The binder covered a mostly helical surface of cytochrome c oxidase subunit III from Arcobacter, where aromatic side chains lay among charged ones beside a lysine-rich tail. The binder was an antibody Fv, numbered here sequentially along each chain. All structures and binding outcomes were computed, and none was measured.

Target sequence: MINNSFITDYEYGAMLYENPRGIGCNKCHDRGDKSVIIAKYKNKKNETKTLNSPAINNVPFEKFVDVLTTKRGSSNIMPSYFLTNDEIKSIYFYLKNLKK

Starting heavy and light chains: VH: EVQLQESGPSLVKPSQTLSLTCSVTGDSITRMVWSWIRKFPGNKLEYMGYIGRDGDAEYHPSLKSRISITRDTSKNQHYLQLSSVTTEDTATYYCANGVLVYWGEGTLVTVSA VL: DIVLTQSPATLSVTPGDSVSLSCRASQSIGVELHWYQQKSHESPRLLIKYADLLSSGIPSRFSGSGSGTDFTLSINSVETEDFGMYFCQQDYTDNYTFGGGTKLEIK

Computed backbone of the complex, before any changes:
């Protein structure tokens, strides 16, 4: 019955990872610790190719912030997010505990 | 709620191997990174190393030749071994998670003849 | 290793005073600097993440600031439960290091 009780920093980061007010990071990055096949397609030569998400658990903090604050067009696989600096820190904190 | 508890002998003789256990309750140890930290007399903290989710360990370079961090996932425990100890290894030893939020209570290990 | 130098080593104050604790890094670490409190006979407790982000459950009288090499932990109106050791810690590299600590004690 204490649903609005404080949650741990880890739990908060985990929540944001899955629900960043947009497509959850986990939908494409899974747990973030390995490359994941997210789509298959055929090129102009009718050859099957894969679209892979990268591992994100060893990304330097500055790069992580840059990726999440970069605006992208609607045709990009990686969507644009409207996360605060504190929210980005919280997600990164969570991912750092999943390193390796 | 994740909880950690260190256990092991409180007294170790010089040249022997210090062996400690961290028992984790509240989550599986395969879901996080787990670390060992020690606090020397005089309040100096030293990060010793970690064991990753894949079971591979990484160590502080100054300890690399004599430290081992391992785990037993069936017991939900991870372990610290430090060989060839001297009195300079007298410290309070803590286990923690990888981002140092969950800490054990700490256990004092004295290295003395 | 990245050396974190904390000052002062000891800070003697009366409850109600406001204080600032310094942590200086031997190289730029961006904002990857965290602050811990450790009271007698207790484990370290995370206060501040990433220079200025207050950890869950920490009173708002604690705040952090800084980036690069110079960082500050501030306590507005010290309370009796705040006395103890304060450490900064960096995780900019995998070889995490701690500062030497500042002891906050009653005058």
């Amino acid at each position: 019955m204490i649903n609005n009780s404080f949650i741990t920093d880890y739990e908060y980061g985990a929540m944001l990872y899955e629900n960043p007010r947009g497509i959850g990071c986990n939908k494409c990055h899974d747990r973030g610790d390995k490359s994941v096949i997210i789509a298959k397609y055929k090129n102009k030569k009718n050859e099957t190719k894969t679209l892979n998400s990268p591992a994100i658990n060893n990304v330097p903090f500055e790069k992580f912030v840059d990726v999440l604050t970069t605006k992208r067009g609607s045709s990009n696989i990686m969507p644009s997010y409207f996360l605060t600096n504190d929210e980005i820190k919280s997600i990164y904190f969570y991912l750092k505990n999943l390193k390796k | 709620e994740v909880q950690l508890q260190e256990s092991g002998p409180s007294l170790v003789k010089p040249s022997q191997t210090l062996s400690l256990t961290c028992s984790v309750t509240g989550d599986s140890i395969t879901r996080m990174v787990w670390s060992w930290i020690r606090k020397f007399p005089g309040n100096k903290l030293e990060y010793m190393g970690y064991i990753g989710r894949d079971g591979d360990a990484e160590y502080h370079p100054s300890l690399k030749s004599r430290i081992s961090i391992t785990r037993d996932t069936s017991k939900n425990q991870h372990y610290l071994q430090l060989s060839s100890v001297t009195t300079e290894d007298t410290a309070t030893y803590y286990c923690a998670n990888g981002v140092l939020v969950y800490w054990g209570e700490g256990t004092l290990v004295t290295v003395s003849a | 290793d990245i050396v974190l130098t904390q000052s002062p080593a000891t800070l003697s104050v009366t409850p109600g005073d406001s204080v600032s604790l310094s942590c200086r890094a031997s190289q730029s670490i961006g904002v990857e600097l965290h602050w811990y409190q450790q009271k007698s006979h207790e484990s370290p407790r995370l206060l501040i993440k990433y220079a200025d982000l207050l950890s869950s459950g920490i009173p708002s009288r604690f705040s952090g600031s800084g980036s690069g090499t110079d960082f500050t932990l501030s306590i507005n109106s010290v309370e009796t439960e705040d006395f103890g050791m304060y450490f900064c810690q960096q995780d900019y590299t995998d070889n995490y290091t701690f500062g030497g600590g500042t002891k906050l004690e009653i005058k």

Each variant was compared with its parent, the best design up to that point.

## Variant 1: heavy CDR1 and CDR3

Heavy p.Val33Thr, p.Gly98Asn, p.Val99Ala and p.Tyr102Trp came together. Val33 had touched target Asn97 and Lys99, Gly98 had hydrogen-bonded to target Asn97, Val99 had met target Phe93, Lys96 and Asn97, and Tyr102 had grazed target Thr8 and Tyr10.

All told, the variant was predicted to bind more strongly, and it became the parent. Thr33 and Asn98 added hydrogen bonds to the target backbone, Ala99 still touched target Phe93, and Trp102 settled against target Tyr10. This comparison could not divide the credit.

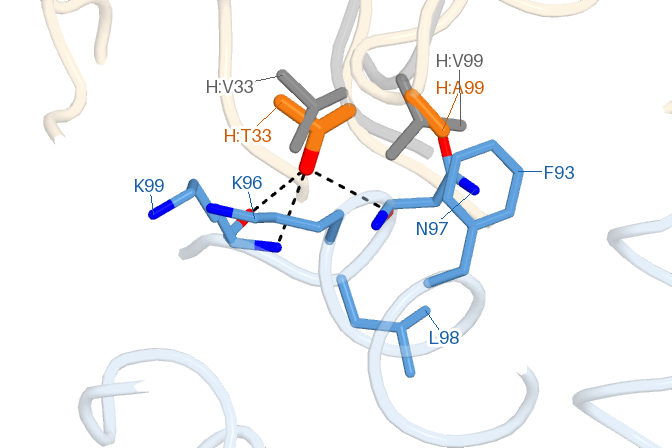
Heavy p.Val33Thr and p.Val99Ala (old side chains gray, new orange) with target Phe93 and Lys96 through Lys99 (blue). Dashes in these pictures mark polar contacts in a single prediction; the description keeps to bonds found in a majority of the models.

## Variant 2: heavy loops and light framework

Heavy p.Met32Leu, p.Asp54Arg and p.Trp102His joined light p.Lys49Arg. Met32 had contacted target Tyr10 and Asn97, Asp54 target Lys100, Trp102 target Tyr10, and Lys49 target Asp9 and Phe93.

With these introduced, predicted affinity fell. Leu32 and Arg49 kept the old contacts, but His102 traded target Tyr10 for Phe6, and Arg54 put a positive charge beside target Lys100. Either change could have hurt.

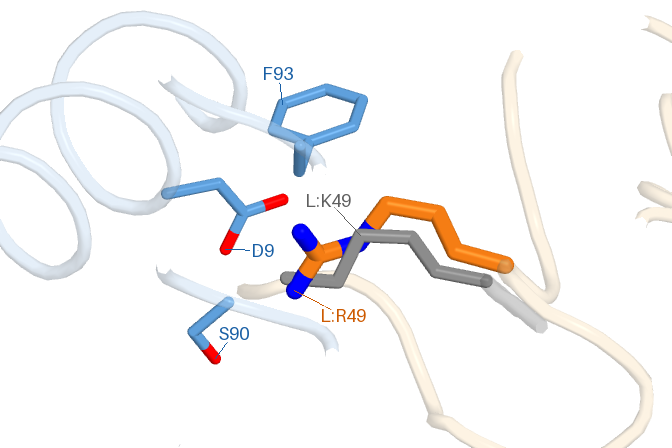
Light p.Lys49Arg with target Asp9, Ser90 and Phe93.

## Variant 3: heavy 52

Heavy p.Gly52Tyr replaced a CDR2 glycine that only brushed target Lys99 and Lys100.

In silico, affinity improved, and the substitution was kept. Tyr52 lay against target Leu98, Lys99 and Lys100 and hydrogen-bonded to target Asp33, while heavy Asp54 and Asp56 gained salt bridges to target Lys100. The ring probably filled empty space and steadied the tail.

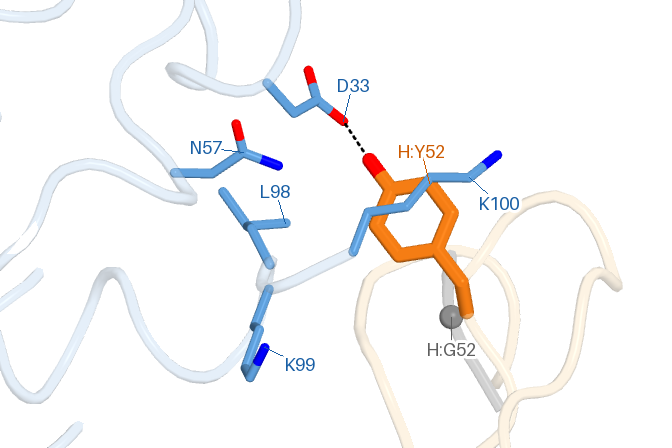
Heavy p.Gly52Tyr with target Asp33, Asn57, Leu98, Lys99 and Lys100.

## Variant 4: light 31

Light p.Val31Glu changed a CDR1 residue resting on target Phe61.

Honestly, the prediction looked like a step backward. Glu31 formed a salt bridge with target Lys89 but left Phe61, suggesting that the nonpolar contact was worth more.

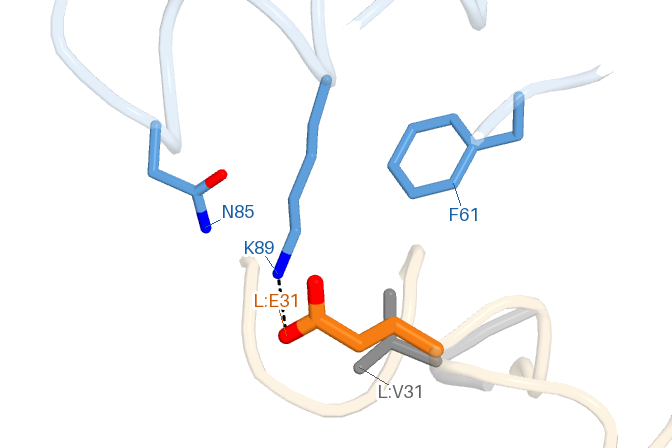
Light p.Val31Glu with target Phe61, Asn85 and Lys89.

## Variant 5: light 32

Next came light p.Glu32Thr, where the glutamate also touched target Phe61.

Modelled binding was diminished. Thr32 retained that contact, and heavy Thr33 lost a hydrogen bond to the backbone of target Asn97. Removing a negative charge near target Lys96 may have mattered, but the contacts gave no clear explanation.

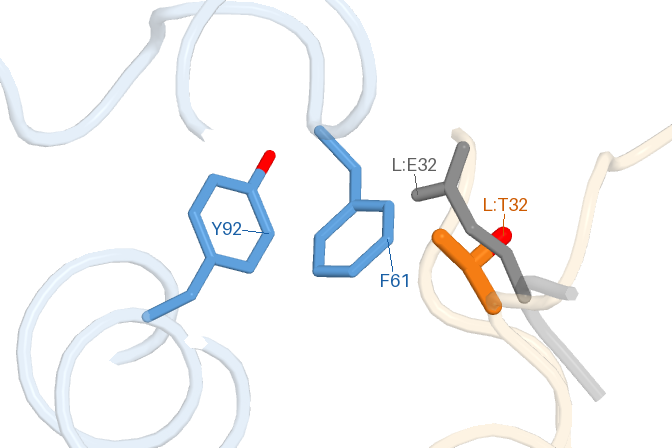
Light p.Glu32Thr with target Phe61 and Tyr92.

## Variant 6: heavy 99

Heavy p.Ala99Val restored the starting residue where alanine touched target Phe93.

Overall, this variant was expected to bind more weakly. Val99 also reached target Lys96 and Asn97, but hydrogen bonds from heavy Thr33 to target Asn97 and heavy Tyr52 to target Asp33 disappeared. The extra bulk may have nudged neighboring loops out of place.

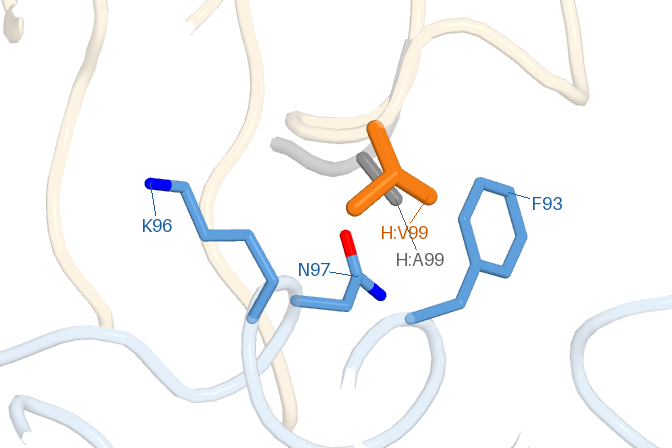
Heavy p.Ala99Val with target Phe93, Lys96 and Asn97.

## Variant 7: three tyrosines and a serine

Heavy p.Tyr52Arg accompanied light p.Tyr50Gln, p.Ser56Asn and p.Tyr96Asn. Tyr52 had bridged target Asp33 and the tail, and Tyr50 had covered target Phe61, Lys89, Tyr92 and Phe93. Ser56 had bonded to target Ile7 and Asp9, while Tyr96 skimmed target Lys96 and Lys99.

With these in place, computed affinity fell sharply. Arg52 held only target Lys100, and Gln50 abandoned the target's aromatic rings, though it hydrogen-bonded to target Lys96. Asn56 kept its hydrogen bonds, and Asn96 found no lasting partner. Lost aromatic packing was a plausible cause.

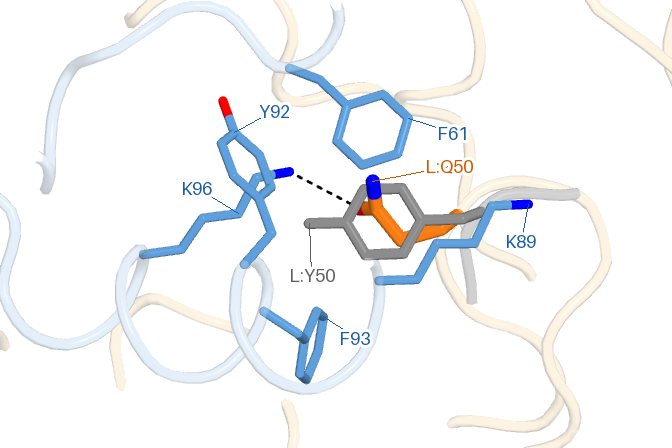
Light p.Tyr50Gln with target Phe61, Lys89, Tyr92, Phe93 and Lys96.

## Variant 8: both CDR2 loops and light CDR1

Heavy p.Tyr50Thr and p.Tyr52Ala were combined with light p.Glu32Asp and p.Asp52Gln. Both tyrosines had contacted the target's tail, Glu32 had touched target Phe61, and Asp52 had paired with target Lys89.

In silico, affinity declined steeply. The binder could not be placed reliably, so new contacts were unreadable. Stripping two rings from the tail may have contributed.

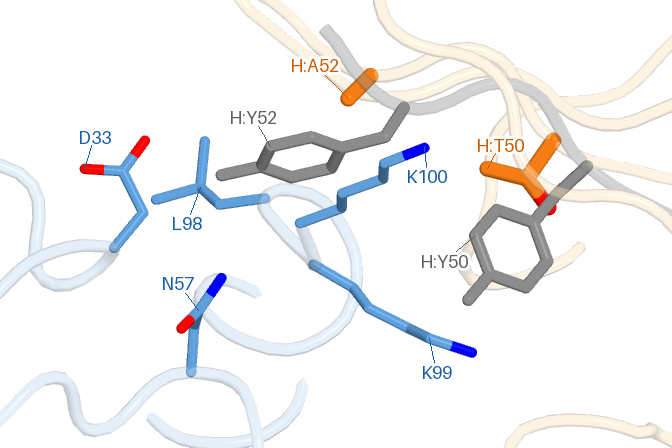
Heavy p.Tyr52Ala and p.Tyr50Thr with target Asp33, Asn57, Leu98, Lys99 and Lys100.

## Variant 9: heavy 101

Heavy p.Val101Glu altered a CDR3 residue touching target Phe93.

Frankly, the modelled variant looked like an improvement, and it became the parent. Glu101 kept that contact, reached target Thr8 and Asp9, and hydrogen-bonded to the backbone of target Asp9 and Tyr10. Backbone NH groups suit a carboxylate, which apparently outweighed repulsion from the Asp9 side chain.

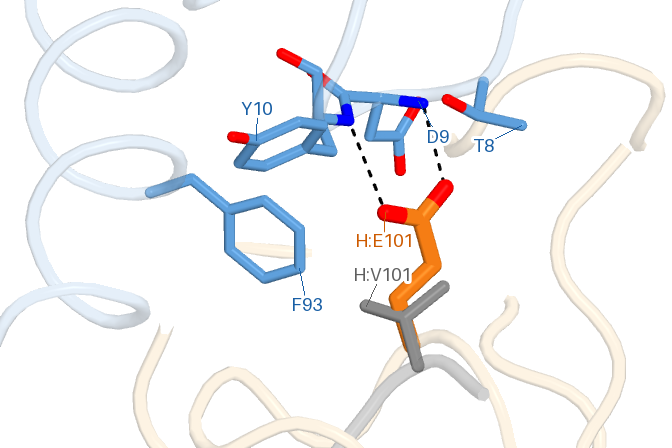
Heavy p.Val101Glu with target Thr8, Asp9, Tyr10 and Phe93.

## Variant 10: light 53

Here the substitution was light p.Leu53Phe, at a CDR2 position lying against target Asp86 and Lys89.

Predicted binding was essentially unaffected, so the parent stayed. Phe53 added target Ser90, but this polar patch probably offered a larger hydrophobe little.

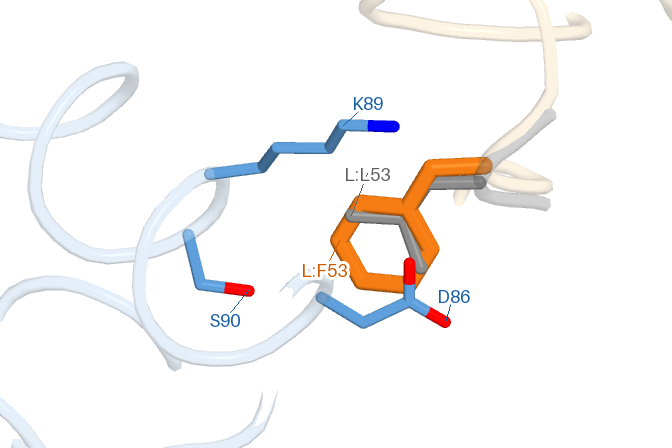
Light p.Leu53Phe with target Asp86, Lys89 and Ser90.

## Variant 11: CDR2 and CDR3 of both chains

Heavy p.Tyr52Gly and p.Ala99Ser came with light p.Ser55Ala and p.Tyr96Asp. Tyr52 had held target Asp33 and the tail, Ala99 had met target Phe93 and Asn97, Ser55 had hydrogen-bonded to target Asp9, and Tyr96 had made only glancing contact.

All told, the variant was predicted to bind far more weakly. The binder shifted, Gly52 lost touch with the target, and Ala55 could not keep the hydrogen bond. Ser99 added target Tyr10 and Asp96 paired with target Lys100. Losing Tyr52 likely contributed, given its earlier benefit alone.

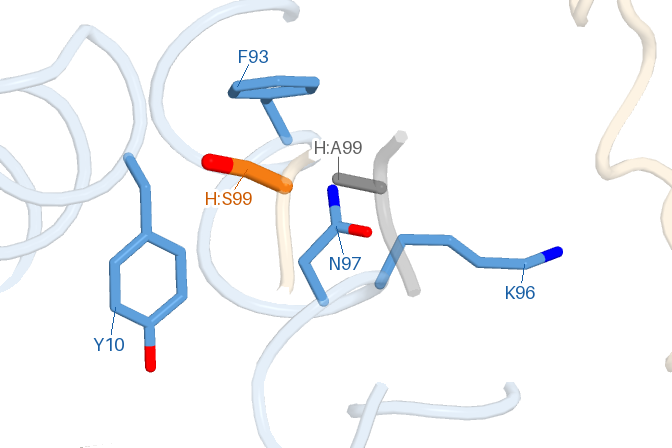
Heavy p.Ala99Ser with target Tyr10, Phe93, Lys96 and Asn97.

## Variant 12: light 92

Light p.Tyr92Arg replaced a CDR3 tyrosine that scarcely reached target Glu62.

With arginine introduced, predicted affinity held steady, and the parent was retained. Arg92 made a salt bridge to target Glu62, perhaps too exposed to water to add much.

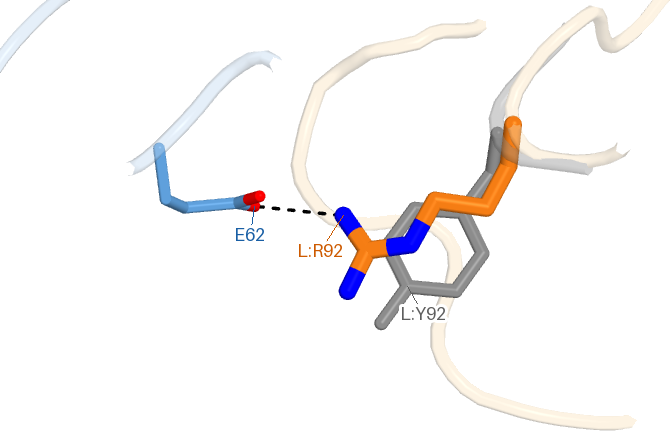
Light p.Tyr92Arg with target Glu62.

## Variant 13: light 31

Light p.Val31Leu revisited the valine on target Phe61.

Computed affinity was on par with the parent, which stayed. Leu31 preserved the contact that glutamate had lost, so nonpolar character seemed more important than exact size.

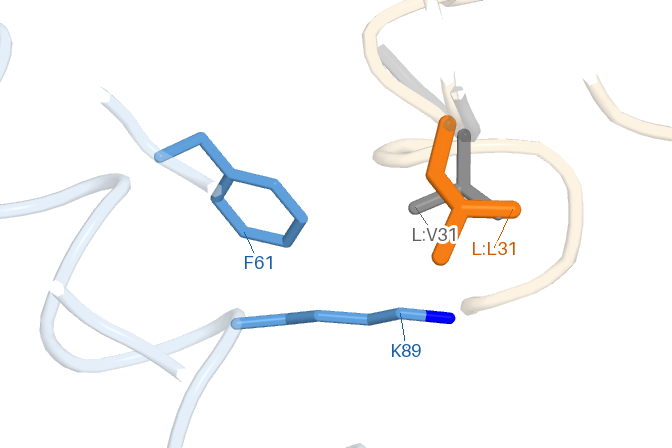
Light p.Val31Leu with target Phe61 and Lys89.

## Variant 14: light 94

Light p.Asp94Phe replaced a CDR3 aspartate salt-bridged to target Lys99.

Honestly, the prediction looked like a wash, and the substitution was not kept. Phe94 made no persistent target contact, implying that the bridge had contributed little.

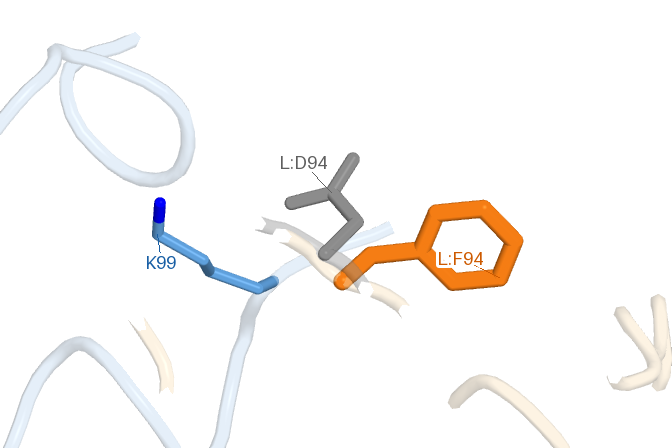
Light p.Asp94Phe with target Lys99.

## Variant 15: heavy 53

Next was heavy p.Arg53Ile. This CDR2 arginine had paired with target Asp33 while lying against target Arg31.

Modelled binding was about unchanged, leaving the parent in place. Ile53 touched target Asp33 and Leu98, and heavy Tyr52 moved its hydrogen bond to target Asn57. Relieved repulsion and new packing may have offset the lost salt bridge.

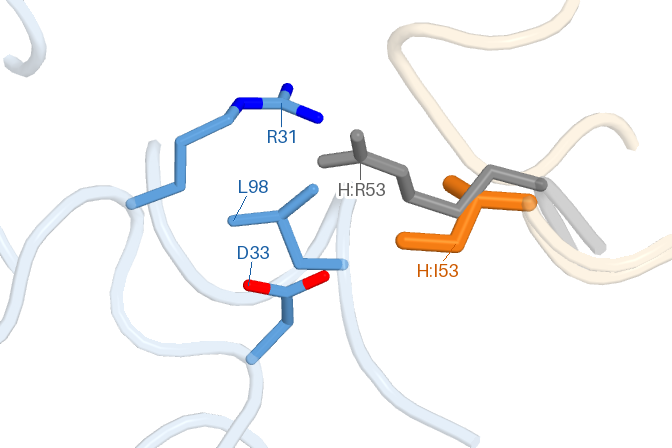
Heavy p.Arg53Ile with target Arg31, Asp33 and Leu98.

## Variant 16: heavy 54 and 101, light 53 and 92

Heavy p.Asp54Ile and p.Glu101Asp joined light p.Leu53Met and p.Tyr92Thr. Asp54 had paired with target Lys100, Glu101 had bonded to the backbone of target Asp9 and Tyr10, Leu53 had touched target Asp86 and Lys89, and Tyr92 had grazed target Glu62.

Overall, the variant was expected to bind much more weakly, and no trustworthy placement emerged. The shorter Asp101 might have missed the backbone, and Ile54 could not form a salt bridge, but neither was tested alone.

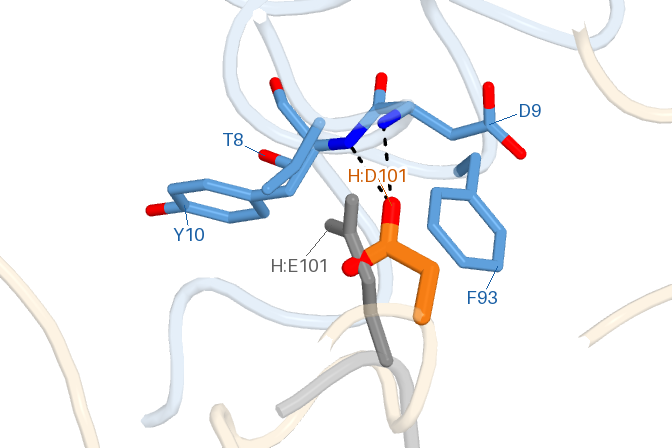
Heavy p.Glu101Asp with target Thr8, Asp9, Tyr10 and Phe93.

## Variant 17: heavy 54, light 52, 55 and 92

Heavy p.Asp54Val accompanied light p.Asp52Ser, p.Ser55Pro and p.Tyr92Trp. The aspartates had paired with target Lys100 and Lys89, respectively, Ser55 had bonded to target Asp9, and Tyr92 had brushed target Glu62.

With these introduced, predicted affinity dropped heavily, and the binder's position was again uncertain. Losing several polar anchors together could explain it, as could proline's backbone constraint.

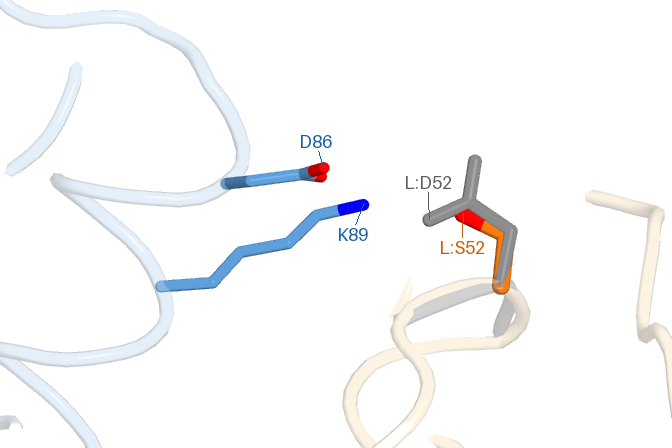
Light p.Asp52Ser with target Asp86 and Lys89, the variant laid onto the parent's pose.

## What the predictions favored

Variant 9 was the best overall, with a confidently modelled interface and far stronger predicted binding than the start. It carried heavy p.Val33Thr, p.Gly52Tyr, p.Gly98Asn, p.Val99Ala, p.Val101Glu and p.Tyr102Trp, with the light chain unchanged.

Final sequences: VH: EVQLQESGPSLVKPSQTLSLTCSVTGDSITRMTWSWIRKFPGNKLEYMGYIYRDGDAEYHPSLKSRISITRDTSKNQHYLQLSSVTTEDTATYYCANNALEWWGEGTLVTVSA VL: DIVLTQSPATLSVTPGDSVSLSCRASQSIGVELHWYQQKSHESPRLLIKYADLLSSGIPSRFSGSGSGTDFTLSINSVETEDFGMYFCQQDYTDNYTFGGGTKLEIK

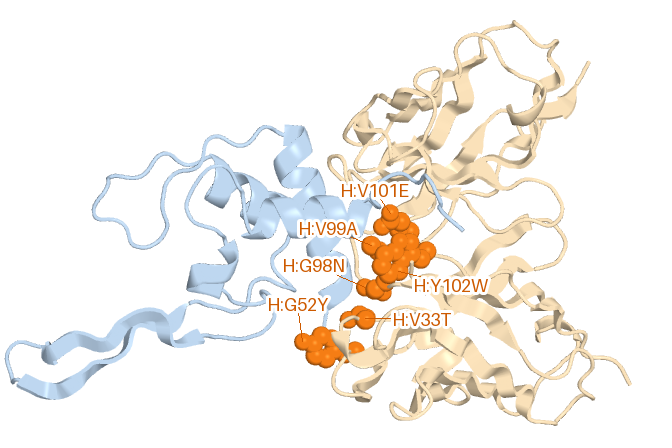
The final complex, with the target pale blue, the binder pale orange and side chains differing from the start as orange spheres.

The clearest preferences were tyrosine at heavy 52 against the target's tail, a small alanine at heavy 99 beside target Phe93, and glutamate at heavy 101 reaching the backbone of target Asp9 and Tyr10. Light 31 favored a nonpolar side chain on target Phe61, and light 32 favored glutamate over threonine.

Evidence from grouped substitutions was less direct. It supported polar residues at heavy 33 and 98, aromatics at heavy 102 and light 50, and an acid at heavy 54 facing target Lys100. Heavy 53 and light 53, 92 and 94 tolerated their single substitutions without gain.

The predictions argued against crowding heavy 99, trading nonpolar contact with target Phe61 for a salt bridge, and removing several aromatic or polar anchors at once.